# Mutating a nanobody against a thioredoxin-like protein

A phenylalanine stands on a loop of the target, a thioredoxin-like fold domain-containing protein from Caldilinea aerophila, beside a strand rich in hydrophobic residues. The binder is a nanobody of 122 residues. All structures and binding outcomes here come from computation, and none has been measured.

Target sequence: MKQAAPLQLKVYVTPHCFNCDYAMEIAETVRRRYPHVAVQVIDLSDPQEPRPEIVFATPTYLLNGCVWSLGNPSQQQIEKTFGRVAEHSS

Starting nanobody: DVQLVESGGGSVQAGGSLRLSCAASGRTSGIEAMAWFRQAPGKEREFVVAIELSDGSTSYADSVKGRFTISVDNAKDTVYLQMNSLKPEDTAVYYCAALAYDPDTGLMPNYWGLGTQVTVSS

Numbering runs sequentially along each chain, without an antibody scheme. At the start, the nanobody's Ala33, Ala35, Phe37, Phe47, Ala50 and Leu99 surround that phenylalanine, the target's Phe56. Its Arg45 forms a salt bridge with the target's Glu53, and its CDR3 loop lies against the strand. Each design adds one nanobody mutation to the best design so far and is compared with it.

## Asn110Leu

Consider Asn110Leu, at a CDR3 residue resting against the target's Ile54. Does it raise, lower or preserve binding?

It lowers predicted binding sharply. No reliable complex emerges. Leucine suits a hydrophobic neighbor in principle, so its shape may be the difficulty.

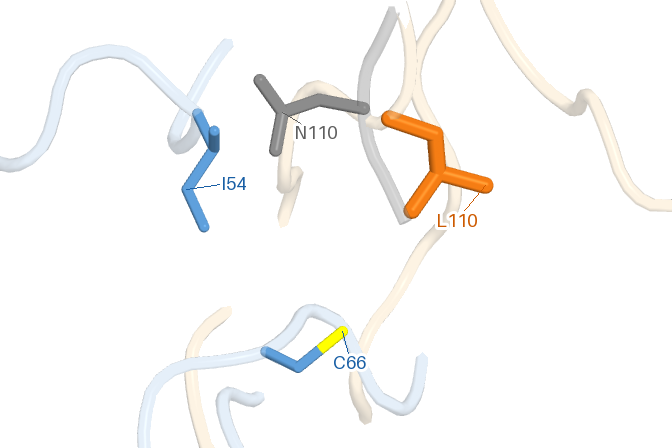
Asn110Leu overlaid on the earlier pose, with the old side chain gray, the new one orange, and target Ile54 and Cys66 blue. Dashes in these pictures mark polar contacts in a single prediction; the text counts only contacts that most of the models share.

## Leu107Ile

Leu107 in CDR3 nestles against the target's Leu63, Cys66 and Trp68. What is Leu107Ile likely to do to binding?

It is predicted to diminish it greatly, leaving the docking uncertain. Isoleucine is equally hydrophobic but branches nearer the backbone, which suggests this patch selects for shape.

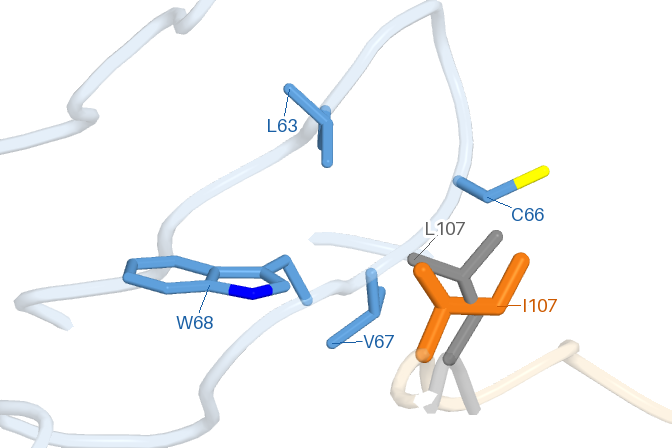
Leu107Ile with target Leu63, Cys66, Val67 and Trp68.

## Asn110Ile

Does Asn110Ile, again beside the target's Ile54, compromise recognition?

No, predicted recognition improves greatly, and this becomes the best design so far. Ile110 touches the target's Phe56 as well as Ile54. Since leucine fails here, the gain probably depends on how isoleucine's branch fits the hydrophobic loop.

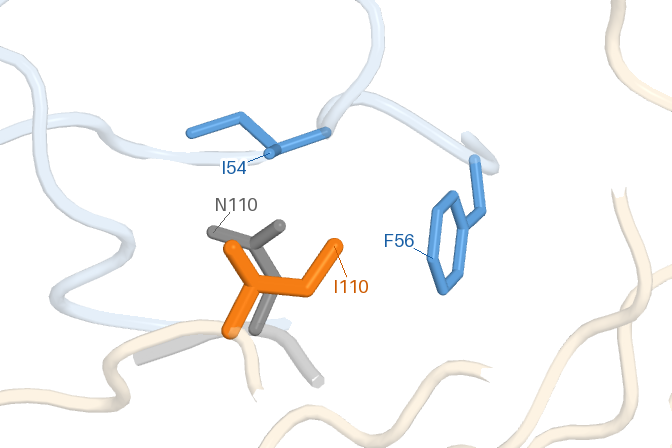
Asn110Ile with target Ile54 and Phe56.

## Met108Ile

Met108 in CDR3 makes a backbone-to-backbone hydrogen bond with the target's Val67, and lies against Val67 and Leu70. Does Met108Ile raise, lower or preserve binding?

Predicted binding falls steeply, with no dependable pose. Methionine's slender, flexible chain may settle along the strand in a way a branched one cannot.

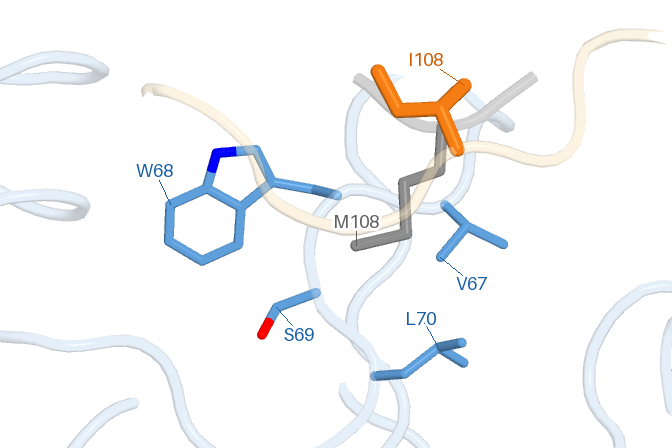
Met108Ile with target Val67, Trp68, Ser69 and Leu70.

## Met108Val

What is Met108Val likely to do to binding, at the same contact with the target's Val67 and Leu70?

A large loss is predicted, and the nanobody's placement is again uncertain. Valine shares isoleucine's early branch and is shorter still, so it probably cannot match methionine's reach.

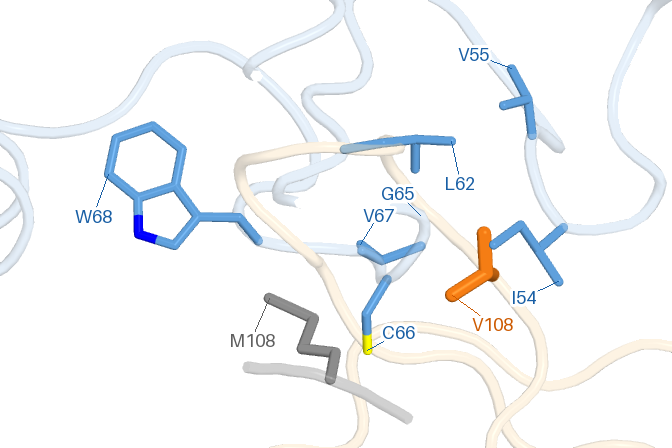
Met108Val overlaid on the earlier pose, with target residues including Ile54, Cys66, Val67 and Trp68.

## Ala100Gln

Ala100 in CDR3 has no lasting contact with the target. Does Ala100Gln compromise recognition?

Yes, severely in the prediction. Gln100 makes no lasting contact either, yet the nanobody docks differently. The contacts do not explain this, though a larger side chain might reshape CDR3.

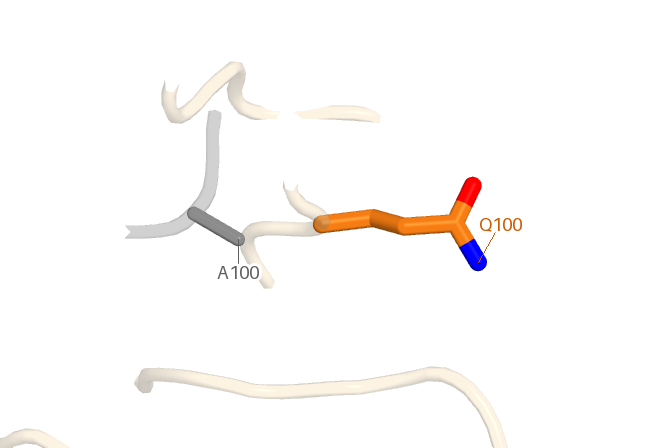
Ala100Gln, with no target residue near enough to draw.

## Ala50Asp

Consider Ala50Asp, where CDR2 meets the target's Phe56. Does binding rise, fall or hold?

It is predicted to fall. Asp50 still touches Phe56, but a carboxylate against an aromatic ring probably gives up water without gaining a polar partner.

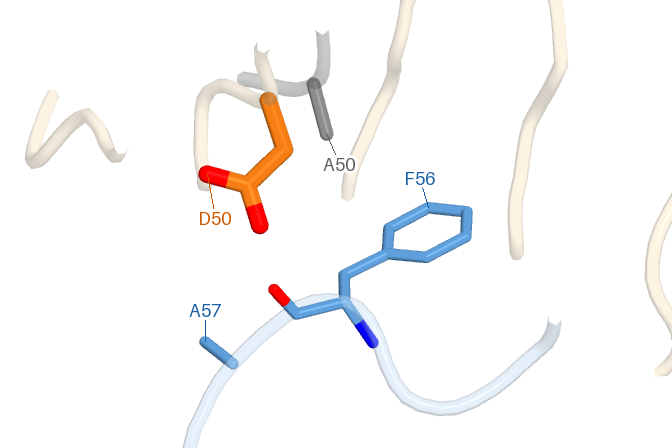
Ala50Asp with target Phe56 and Ala57.

## Leu107Phe

What is Leu107Phe likely to do to binding, given leucine's seat against the target's Leu63, Cys66 and Trp68?

Predicted binding is much diminished, and no convincing complex forms. With both an isomer and a larger ring faring badly, the patch seems to favor leucine's particular outline.

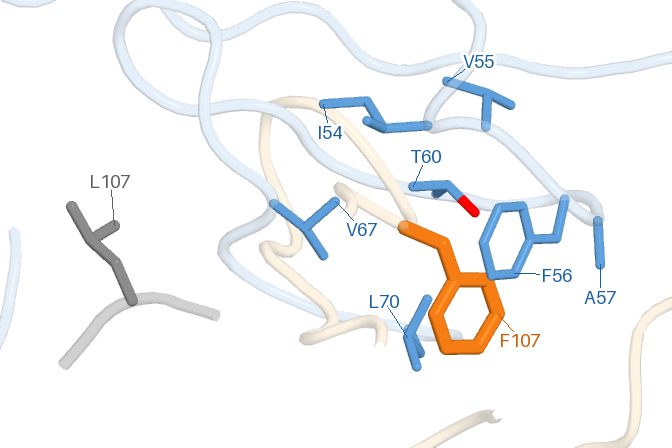
Leu107Phe overlaid on the earlier pose, with target residues including Ile54, Phe56, Val67 and Leu70.

## Leu99Gly

Leu99 in CDR3 touches the target's Phe56, Val67 and Leu70. Does Leu99Gly compromise recognition?

Yes, predicted recognition suffers badly, and the pose becomes unreliable. Glycine removes a side chain linking the target's loop and strand, probably leaving a hollow and loosening CDR3.

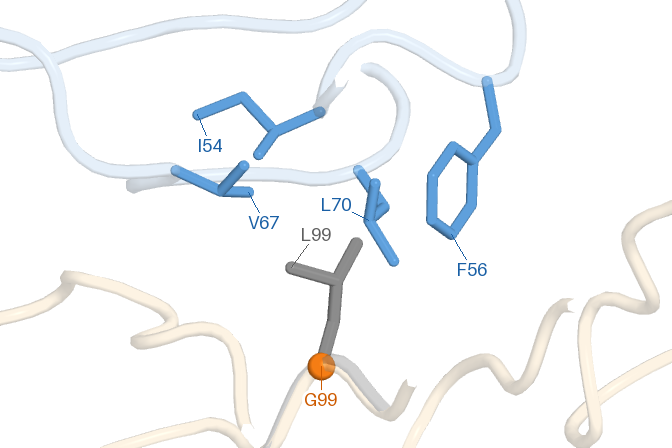
Leu99Gly overlaid on the earlier pose, with target Ile54, Phe56, Val67 and Leu70.

## Tyr101Phe

Consider Tyr101Phe, at a CDR3 residue that only grazes the target's helical Lys80. Does it raise, lower or preserve binding?

It lowers predicted binding greatly, with no trustworthy pose. Only a hydroxyl is removed, and so faint a contact does not account for the loss.

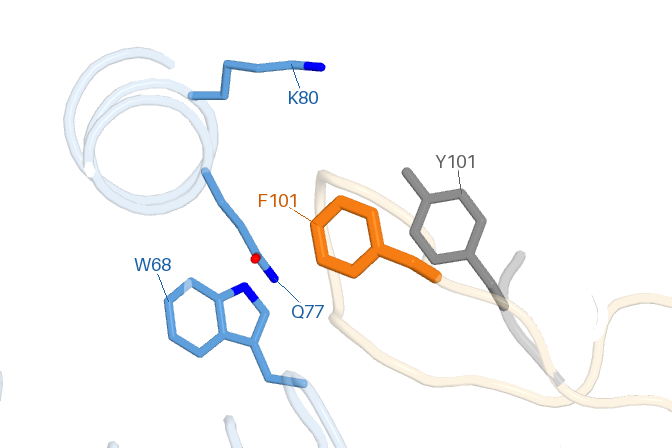
Tyr101Phe with target Trp68, Gln77 and Lys80.

## Leu99Phe

What is Leu99Phe likely to do to binding, where leucine meets the target's Phe56, Val67 and Leu70?

It is predicted to enhance it, and this becomes the best design so far, carrying Ile110 with it. Phe99 keeps those contacts and adds the target's Ile54, so the ring probably fills the space between loop and strand more fully.

The surroundings shift too. The nanobody's Ala33, Ala35 and Phe37 lose their close contact with Phe56, while its Glu52 gains one. Its Phe37 now meets Ile54, and its Arg45 adds close packing to the salt bridge with Glu53.

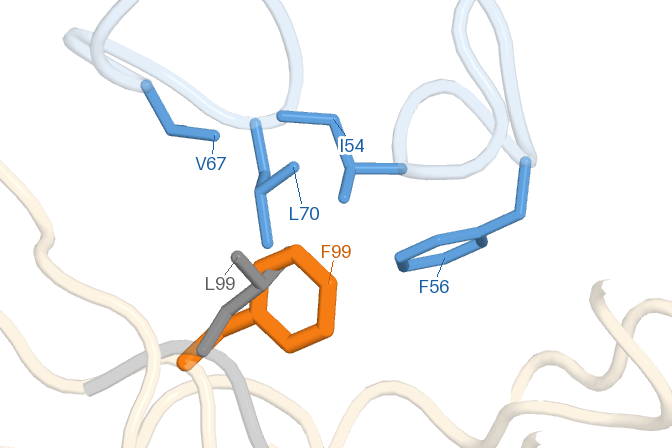
Leu99Phe with target Ile54, Phe56, Val67 and Leu70.

## Thr105Asp

Thr105 in CDR3 makes no persistent contact with the target. Does Thr105Asp compromise recognition?

Yes, predicted recognition weakens. Asp105 also stays clear of the target, so any cause is probably indirect, perhaps the added charge next to the nanobody's own Asp104.

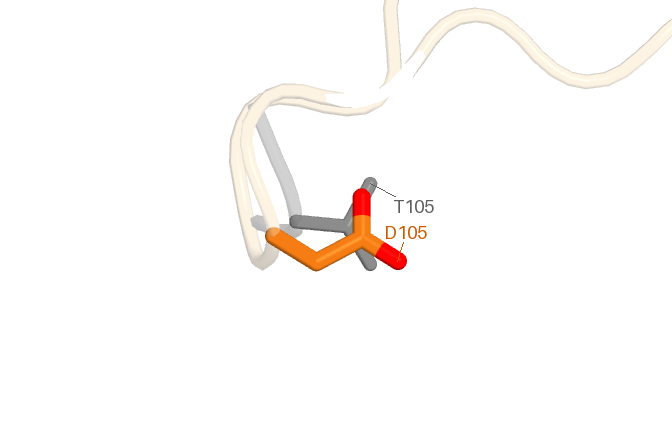
Thr105Asp, with no target residue near enough to draw.

## Thr105Trp

Consider Thr105Trp, at the same noncontacting position. Does binding rise, fall or hold?

It drops sharply in the prediction, and no credible pose remains. No lost contact explains this, but the bulky ring may disturb the loop that presents Leu107 and Met108 to the target.

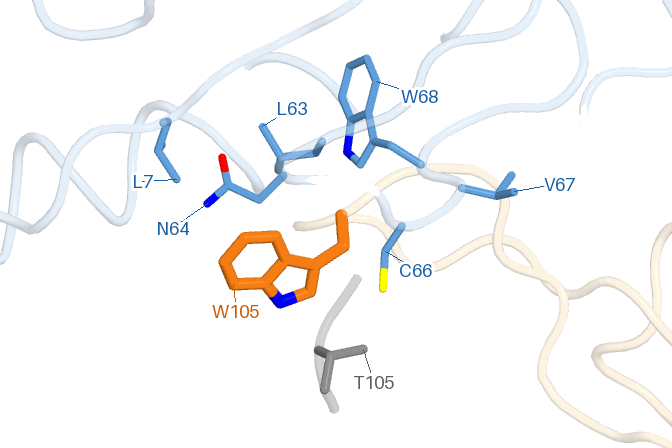
Thr105Trp overlaid on the earlier pose, with target residues including Leu63, Asn64, Cys66 and Trp68.

## Thr105Ile

What is Thr105Ile likely to do to binding, with threonine lacking a regular partner on the target?

Likely nothing, as predicted binding is about the same, and the mutation is not kept. Ile105 finds no partner either. Unlike aspartate and tryptophan, isoleucine shares threonine's early branch, which may preserve the loop's shape.

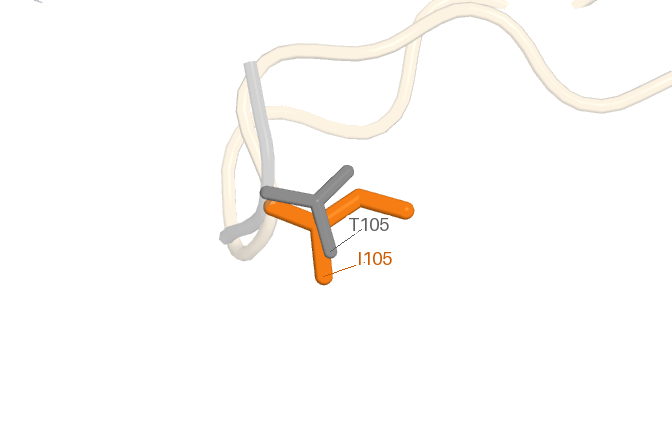
Thr105Ile, with no target residue near enough to draw.

## Ala33Ser

Ala33 in CDR1 now just brushes the target's Phe56 and Leu70. Does Ala33Ser compromise recognition?

Yes, the predicted loss is large. Ser33 brushes the same residues, but the nanobody's Glu52 loses contact with Phe56. A hydroxyl may unsettle the hydrophobic surroundings of that ring.

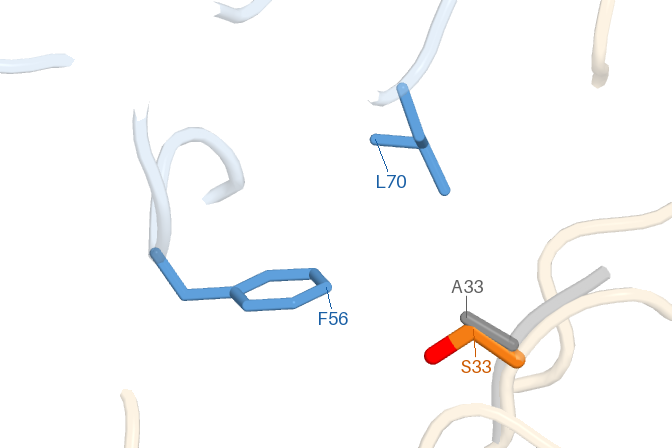
Ala33Ser with target Phe56 and Leu70.

## Asp104Trp

Consider Asp104Trp, at a CDR3 residue with no stable target contact. Does it raise, lower or preserve binding?

It roughly preserves predicted binding and is not carried forward. Trp104 also stays off the target, which suggests the position faces solvent and has room to spare.

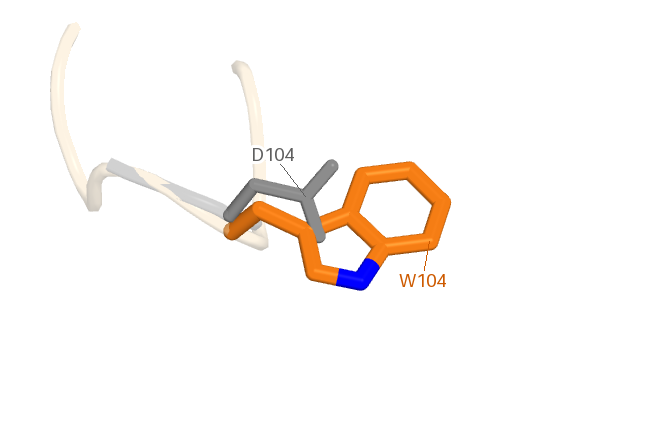
Asp104Trp, with no target residue near enough to draw.

## Asp104Glu

What is Asp104Glu likely to do to binding, at that same spot away from the target?

Little change is predicted, and aspartate stays. Glu104 keeps the charge and gains no lasting contact, consistent with a tolerant, exposed position.

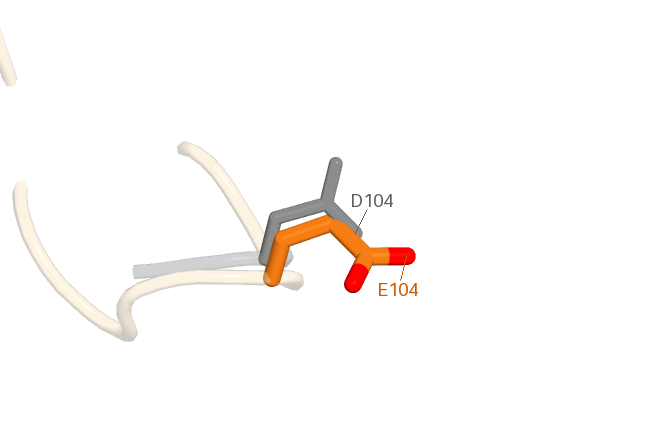
Asp104Glu, with no target residue near enough to draw.

## Met108Phe

Met108 still rests on the target's Val67 and Leu70, with its backbone bonded to Val67. Does Met108Phe compromise recognition?

Yes, predicted recognition is far poorer. Phe108 retains the hydrogen bond and the Val67 contact but trades Leu70 for Trp68. Together with the isoleucine and valine results, this suggests that reaching Leu70 calls for a long, flexible side chain.

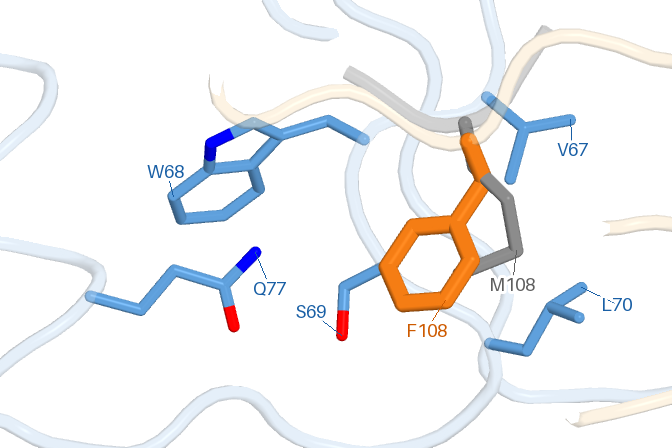
Met108Phe with target Val67, Trp68, Ser69, Leu70 and Gln77.

## What does this target want from a binder?

The best design overall combines Asn110Ile and Leu99Phe. It is predicted to bind far better than the starting nanobody, with a confidently modelled interface.

Final nanobody: DVQLVESGGGSVQAGGSLRLSCAASGRTSGIEAMAWFRQAPGKEREFVVAIELSDGSTSYADSVKGRFTISVDNAKDTVYLQMNSLKPEDTAVYYCAAFAYDPDTGLMPIYWGLGTQVTVSS

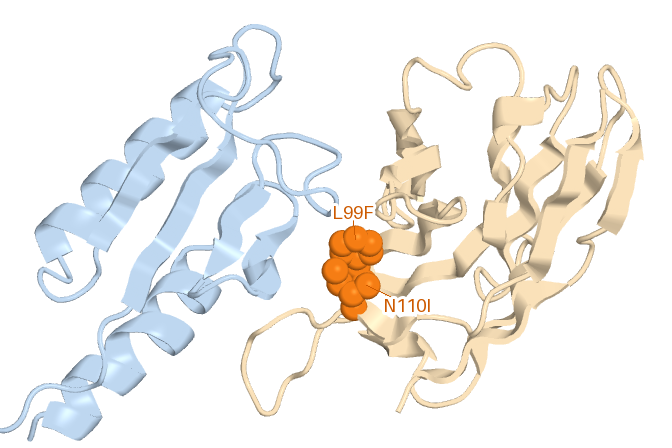
The final complex, with the target pale blue, the nanobody pale orange and the mutated side chains as orange spheres.

The predictions favor closely fitted hydrophobic side chains across the target's loop and strand. On the nanobody, that means an aromatic Phe99 spanning the target's Ile54, Phe56, Val67 and Leu70, and an early-branching Ile110 against Ile54. Along the strand, they favor Leu107 against Leu63, Cys66 and Trp68, and a flexible Met108 that reaches Leu70 while its backbone bonds to Val67.

The nanobody's Phe47, Ala50, Glu52 and Ser59 surround the target's Phe56, while its Phe37 and Arg45 meet Glu53, the latter through a salt bridge. Of these, only Ala50 is tested by mutation.

The predictions argue against making Ala33 or Ala50 polar, stripping the side chain from position 99, or treating hydrophobic residues as interchangeable at 107, 108 and 110. They also favor keeping Ala100 and Tyr101 and avoiding aspartate or tryptophan at 105, although these positions have little or no contact with the target. Only position 104 accepts every replacement tried, with no predicted gain.